# Mutating a nanobody against a glyoxalase-like domain-containing protein

Target, a glyoxalase-like domain-containing protein: MHRSRVSTVLIDVPREQASRSAQFWAGALGVRADSPPGEPQYVTLHGALPGLVTAVQALEEGEARYHLDIETDDVDAEVERLVGLGAVEESSWQGCRTLRVPGGQLVCVIPLHSDPDEFAARATSWP

Starting nanobody, numbered sequentially rather than by an antibody scheme: QVQLVESGGGLVQPGGSLRLSCAASGFTLSRYWMYWVRQAPGKGPEWLSHMSFGGNIIKYTDSVKGRFTISRDNAKNTLYLQMNSLKPDDTAVYYCVAVTGRFTSVYYWGQGTQVTVSS

Computed backbone of the complex, before any changes:
Amino acid sequence: MHRSRVSTVLIDVPREQASRSAQFWAGALGVRADSPPGEPQYVTLHGALPGLVTAVQALEEGEARYHLDIETDDVDAEVERLVGLGAVEESSWQGCRTLRVPGGQLVCVIPLHSDPDEFAARATSWP
Amino acid sequence: QVQLVESGGGLVQPGGSLRLSCAASGFTLSRYWMYWVRQAPGKGPEWLSHMSFGGNIIKYTDSVKGRFTISRDNAKNTLYLQMNSLKPDDTAVYYCVAVTGRFTSVYYWGQGTQVTVSS
Repeated sequence: MHRSRVSTVLIDVPREQASRSAQFWAGALGVRADSPPGEPQYVTLHGALPGLVTAVQALEEGEARYHLDIETDDVDAEVERLVGLGAVEESSWQGCRTLRVPGGQLVCVIPLHSDPDEFAARATSWP
Repeated sequence: QVQLVESGGGLVQPGGSLRLSCAASGFTLSRYWMYWVRQAPGKGPEWLSHMSFGGNIIKYTDSVKGRFTISRDNAKNTLYLQMNSLKPDDTAVYYCVAVTGRFTSVYYWGQGTQVTVSS
């Protein structure tokens, strides 16, 4: 038994476009934007989507895209569950456990990063 | 009632080593993202290193990479920063910071410990 939830919407852009893209989205959504300490590849768009982290991510390579993060208390179990549903784990993408789902989109499975009470309130439990 | 208390600072010669400790009380340290930040006189805070829940992600700023090591002892509820090959530019007050999430603005700061590197 483990728990998971969609925690984050990522707006992925080539590194060269990241500053301009972050400025655009902060303006378009009317939100404050800044980077977490020590992680300048992210610009957090605070409060853009209720209940979700929304951020612009600078890519070292690859094309602009959107992806979702799934936050979980058991990464191995969640990856196994999603693979059982038809996802395929890719061996390397931005240093995370990245799955390609049916339809071609990417999902990153990541360990807990949210406030524990927020996670508990929003997560689904899996057998 | 959350408290972080740094210790292990002091005066050291260039090339020397120090190990900083950050003791946590009122919460379980391993359930937080943990950071080391320093502030030199007349300068703003500088992020040095951080560690995710359980230590799966560890990162360092370039100026300390290879010289400093962040680690944690869950049994003692304590975070560490091993500092080797110290330079005069490392002189600062060093803080540990506990963060409730990677993209949150809720931070708990320690009191700081002074590190002075000089001949």

All structures and outcomes here were predicted by computation, and none was measured in an assay.

## CDR3 and the neighbouring loops

The first candidate put serine in place of Gly101, a CDR3 residue that grazed target His113. The modelled interaction was essentially unchanged, and the parent sequence was kept. Serine also only brushed that histidine, and new contacts from binder His50 and Lys59 to target Gly38 and Glu39 brought no evident benefit.

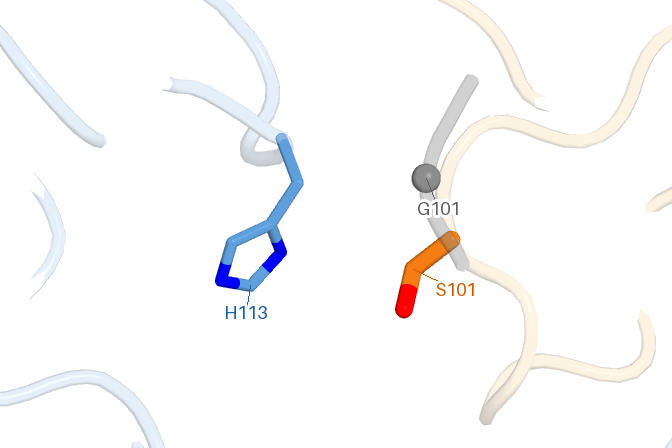
Serine in place of Gly101 beside target His113, with the old side chain gray, the new one orange and target residues blue. Each close-up shows one of several predicted models, with close polar atoms joined by dashes; only those that persist from model to model count as bonds in the text.

Next came serine in place of Lys59 in CDR2 and lysine in place of Arg102 in CDR3. Lys59 had lightly touched target Glu39 and Gln41, while Arg102 formed a salt bridge with target Glu39 and a backbone hydrogen bond with target His113. The modelled interaction got weaker, and the nanobody could not be placed confidently. Lysine keeps the charge but may lack arginine's reach and hydrogen-bonding geometry, although either mutation could have been responsible.

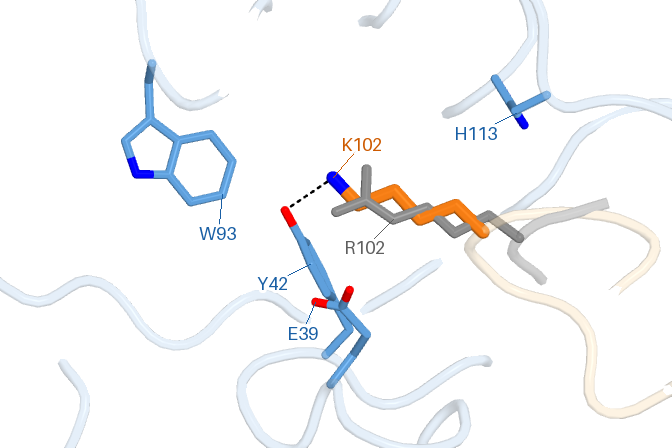
Lysine in place of Arg102, with target Glu39, Tyr42, Trp93 and His113.

Leucine in place of Phe53 in CDR2 was paired with serine in place of Thr100 in CDR3. Phe53 had rested against target Leu112 and His113, and Thr100 had skimmed target His113, Ser114 and Asp115. Predicted binding stayed level, so neither mutation was kept. Leucine reached the same partners as the ring, suggesting that another hydrophobic side chain could serve there.

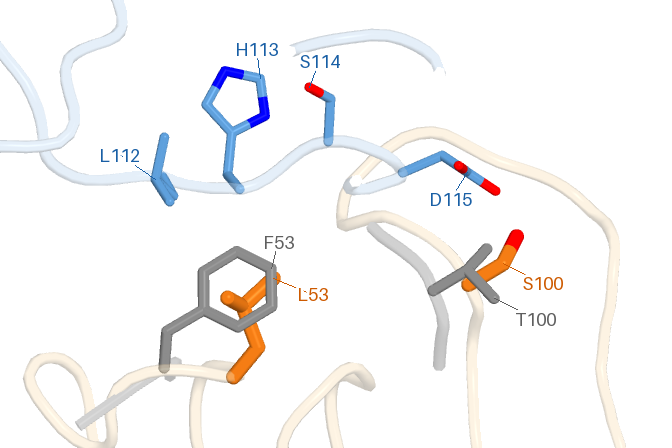
Leucine in place of Phe53 and serine in place of Thr100, with target Leu112 through Asp115.

Another candidate combined serine in place of Lys59, at the edge of target Glu39 and Gln41, with methionine in place of Phe103. That CDR3 ring had nestled among target Pro36, Tyr42 and Val53. This was expected to be a weaker binder, and no reliable arrangement emerged. Flexible methionine may fill the hydrophobic patch less well than a flat ring, but its effect was not separated from the loss of Lys59.

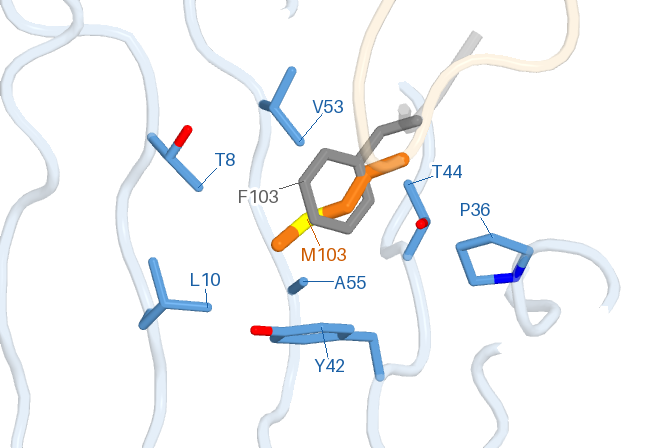
Methionine in place of Phe103, amid target residues including Pro36, Tyr42, Thr44 and Val53.

Leucine in place of Tyr35 in CDR1 came with tyrosine in place of Thr100. Tyr35 had lain against target Pro37, whereas Thr100 only skirted target His113 through Asp115. The modelled interaction weakened, leaving the binding geometry uncertain. Aromatic rings pair well with proline, so losing one may have hurt, as might crowding at binder position 100.

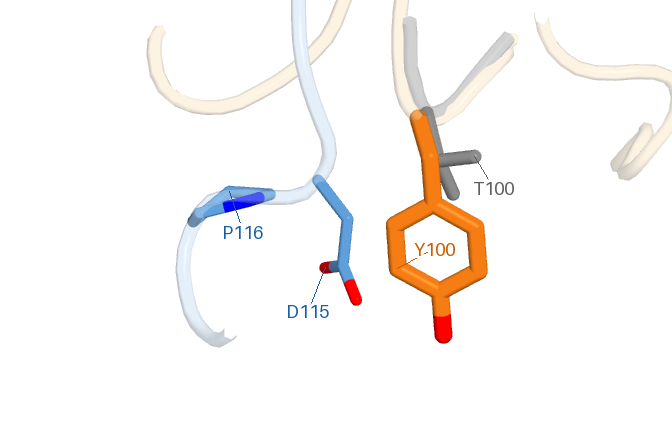
Tyrosine in place of Thr100, with target Asp115 and Pro116.

## Along CDR3

Still on the starting sequence, serine went in place of Val99 and aspartate in place of Ser105. Neither old residue had a consistent target contact. The modelled interaction got stronger, and this became the parent sequence. Asp105 formed a salt bridge with target Arg32 and leaned on target His46, while binder Arg102 gained packing against target His113. The new charge pair was the likeliest explanation, though Ser99, still without a partner, could have influenced the loop's shape.

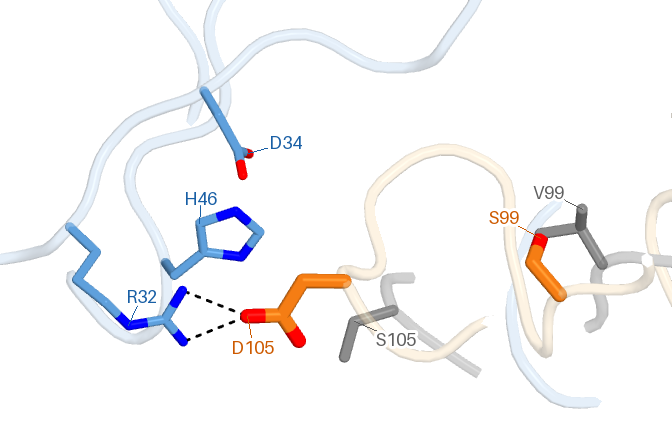
Aspartate in place of Ser105 and serine in place of Val99, with target Arg32, Asp34 and His46.

Proline in place of Gly101 was tried with leucine in place of Arg102. The glycine had grazed target His113, and the arginine had packed against it while pairing with target Glu39. Predicted binding became much weaker, with no trustworthy placement. Leucine cannot form a salt bridge and proline restricts the backbone, so either or both may have disrupted the loop's fit.

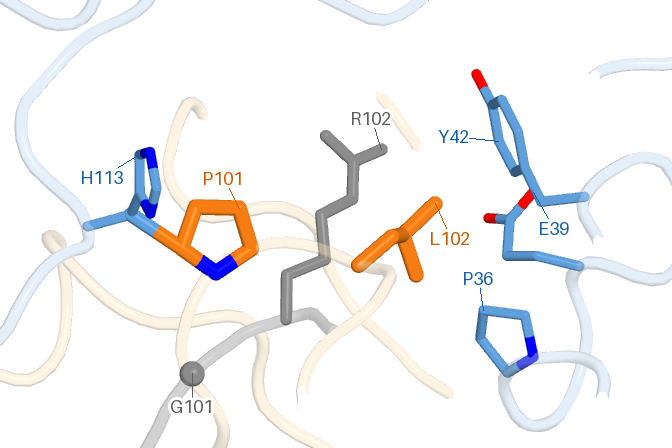
Leucine in place of Arg102 and proline in place of Gly101, with target Pro36, Glu39, Tyr42 and His113.

## CDR1, CDR2 and the rim

The following candidate carried lysine in place of Arg31 in CDR1 and threonine in place of Asn56 in CDR2. Arg31 had packed against target Pro116 and formed a salt bridge with target Asp117, while Asn56 met target Pro111. The modelled interaction held about steady, and the parent sequence stayed. Thr56 preserved its contact, but Lys31 lost the bridge and scarcely reached target Pro116, suggesting that this charge pair was dispensable.

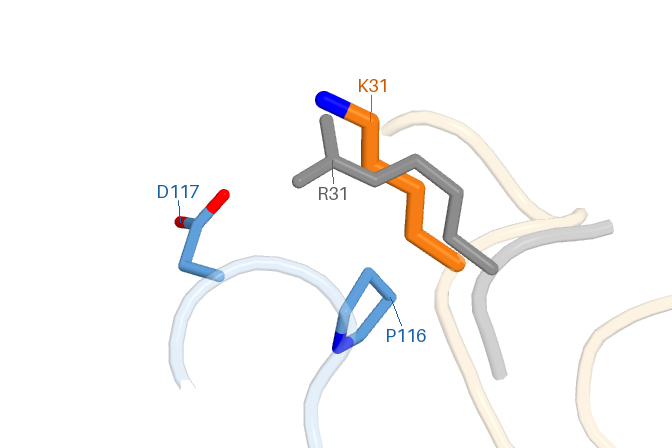
Lysine in place of Arg31, with target Pro116 and Asp117.

Lysine in place of Arg31, the partner of target Pro116 and Asp117, was then combined with proline in place of Thr104, a CDR3 residue that brushed target His46. The result was expected to be a weaker binder. Lys31 again lost the bridge, Pro104 remained a marginal contact, and binder Asp105 traded packing against target His46 for a hydrogen bond. Since the preceding candidate had tolerated Lys31, backbone strain from proline seemed the more likely cause.

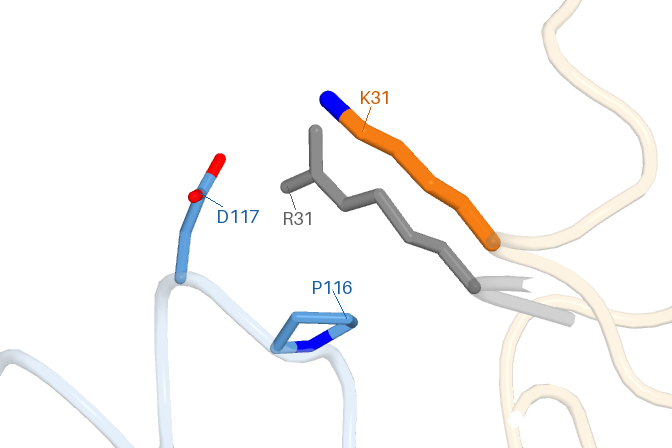
Lysine in place of Arg31, shown near target Pro116 and Asp117.

Tyrosine was placed alone in place of Ser52, a CDR2 residue just touching target Leu112. The modelled interaction got weaker. The ring packed against target Leu112 and His113, but binder Trp47, His50 and Phe53 lost packing with target Gly38, Glu39 and His113, respectively. Its bulk probably shifted the nanobody, buying local contact at the expense of the wider fit.

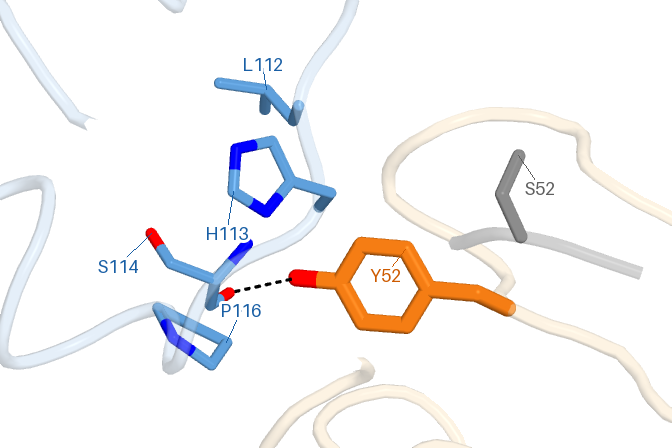
Tyrosine in place of Ser52, with target Leu112, His113, Ser114 and Pro116.

Serine in place of Thr28 altered a CDR1 position with no persistent target contact. Predicted binding hardly moved, and the mutation was not retained. Serine found no partner either, so the missing methyl group probably mattered little.

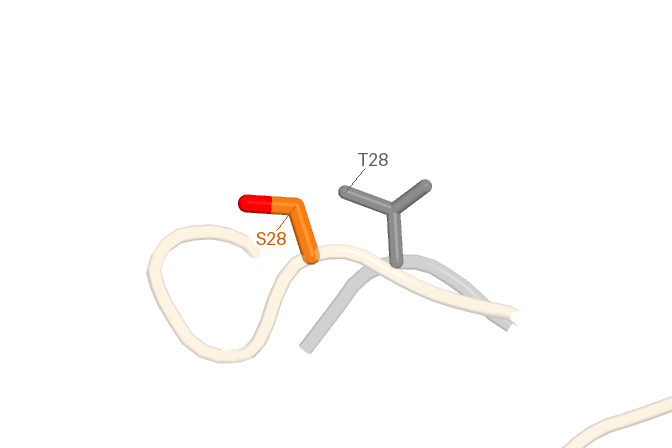
Serine in place of Thr28, with no target residue close enough to draw.

## The flanks of CDR3

Lysine went in place of Thr100, which in this parent sequence only grazed target Asp115. The candidate was expected to be a stronger binder and was carried forward. Lys100 packed against that aspartate, forming both a salt bridge and a hydrogen bond between backbones. A long, positive side chain plausibly suited an acidic spot that threonine had hardly engaged.

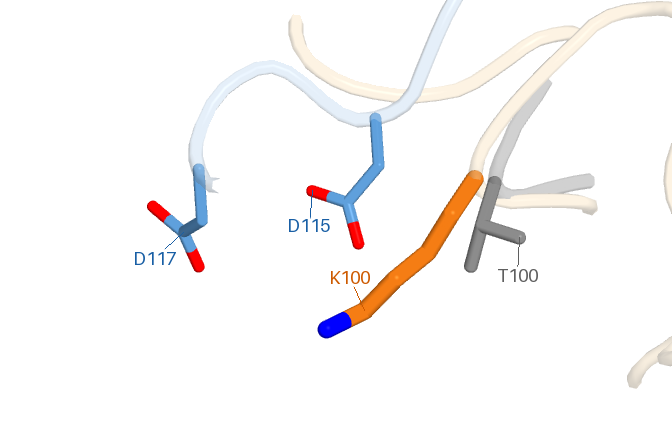
Lysine in place of Thr100, with target Asp115 and Asp117.

Serine in place of Thr104 accompanied glutamate in place of Val106. Thr104 had lightly touched target His46, and Val106 had no regular partner. The modelled interaction grew stronger, and both mutations entered the parent sequence. Neither new residue added a contact. Elsewhere, binder Asn56, Arg102 and Phe103 gained packing with target Pro111, Glu39 and Thr44, respectively, while binder Asp105 lost packing with target Arg32 but kept its salt bridge. The loop may have settled differently, but the contacts did not reveal which mutation helped.

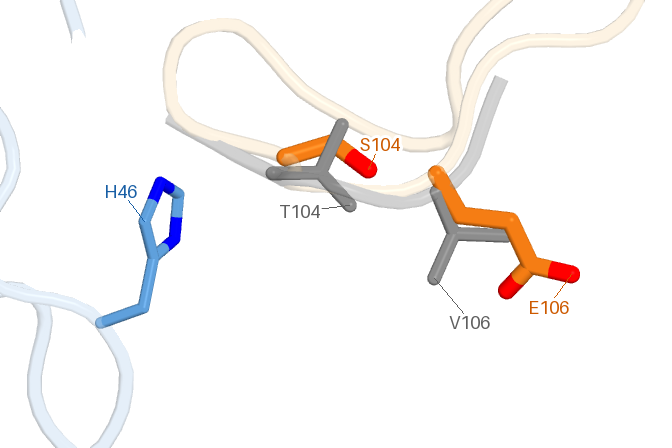
Serine in place of Thr104 and glutamate in place of Val106, with target His46.

## Across the CDR loops

Aspartate in place of Gly54 introduced a charge at a CDR2 position lacking steady target contact. The modelled interaction was about as strong as before, and glycine stayed. Asp54 found no partner, and renewed packing of binder Asp105 against target Arg32 made no apparent difference.

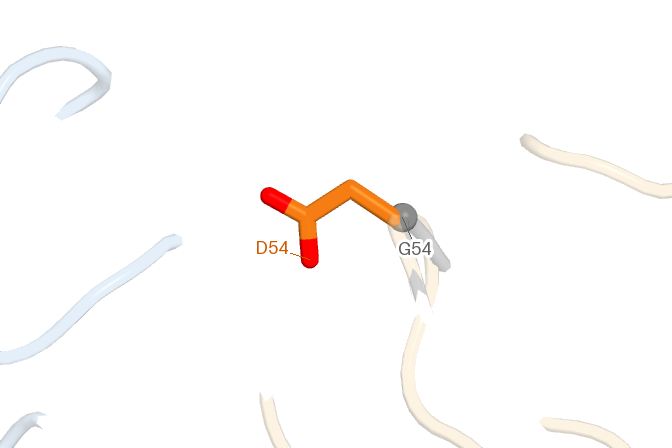
Aspartate in place of Gly54, with no target residue near enough to show.

Serine in place of Thr28, which still had no stable target contact, was revisited on the updated parent sequence. It left predicted binding much the same and was set aside. As before, the position appeared to lie outside the interface.

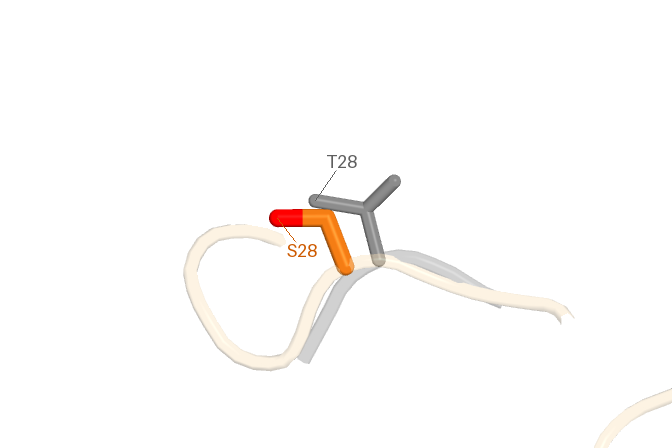
Serine in place of Thr28, with no target residue within drawing range.

One candidate had tyrosine in place of both Phe53 and Arg102. Phe53 had covered target Leu112, His113, Ser114 and Pro116, while Arg102 held its salt bridge to target Glu39 and its packing and backbone bond to target His113. A weaker binder was predicted. Tyr53 nevertheless kept the packing and added hydrogen bonds to the backbone of target His113 and Ser114. Tyr102 retained the histidine contacts, hydrogen-bonded to target Glu39 and reached target Tyr42.

Binder Lys59 took over the salt bridge, and binder Asn56 lost its hold on target Pro111. The new bonds perhaps failed to repay the loss of arginine's charge or the cost of burying hydroxyl groups, though neither mutation was tested alone.

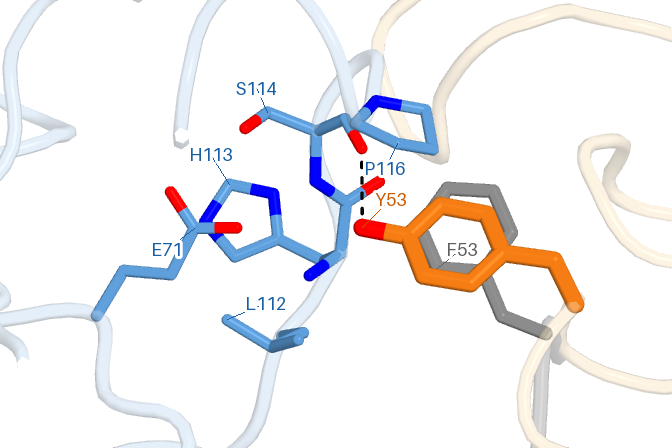
Tyrosine in place of Phe53, with target Glu71, Leu112, His113, Ser114 and Pro116.

Serine was put in place of both Thr28, which lacked a partner, and Gly101, which skimmed target His113 through Asp115. The modelled interaction showed no clear change, and the parent sequence stood. Ser101 packed against target Ser114, but binder Phe53, Asn56 and Arg102 lost packing with target Pro116, Pro111 and Glu39, respectively. The gain and losses may have cancelled.

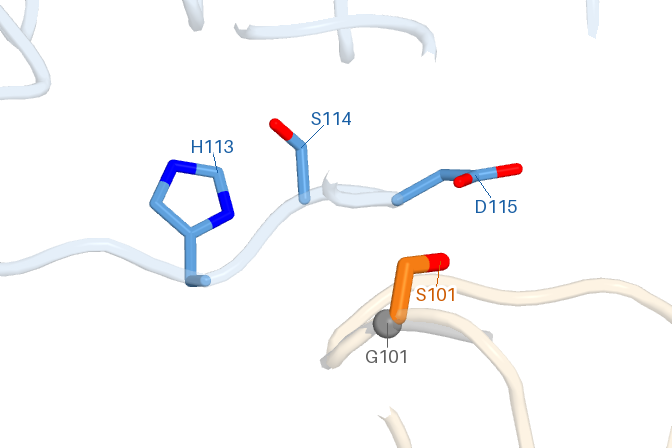
Serine in place of Gly101, with target His113, Ser114 and Asp115.

## The whole interface

The best design overall was: QVQLVESGGGLVQPGGSLRLSCAASGFTLSRYWMYWVRQAPGKGPEWLSHMSFGGNIIKYTDSVKGRFTISRDNAKNTLYLQMNSLKPDDTAVYYCVASKGRFSDEYYWGQGTQVTVSS

It carried Ser99, Lys100, Ser104, Asp105 and Glu106, all in CDR3. Its interface was confidently modelled, and it was expected to be a much stronger binder than the starting nanobody.

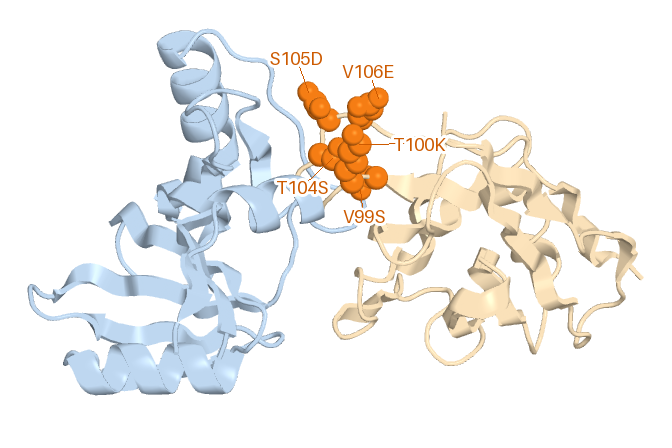
The final complex, with the target pale blue, the binder pale orange and side chains that differ from the start as orange spheres.

The predictions favored a CDR3 with charges complementary to the target's: binder Arg102 against target Glu39, binder Asp105 against target Arg32, and binder Lys100 beside target Asp115. Lys100 was the only mutation to help in isolation, although the final model kept just its packing.

They also favored retaining the aromatic surface. Binder Phe103 occupied the patch around target Pro36, Tyr42 and Val53, while binder Tyr35, Trp47 and Tyr107 met target Pro37. Binder Trp33 and Phe53 lay against target His113, with leucine apparently an acceptable substitute for Phe53.

The predictions argued against bulk at binder position 52. Less certainly, because the mutations came in pairs, they disfavored proline at binder positions 101 or 104, tyrosine at 53 or 100, and replacement of Tyr35, Lys59, Arg102 or Phe103. Extra contacts alone were not enough: the favored designs added matching charges while preserving the existing fit.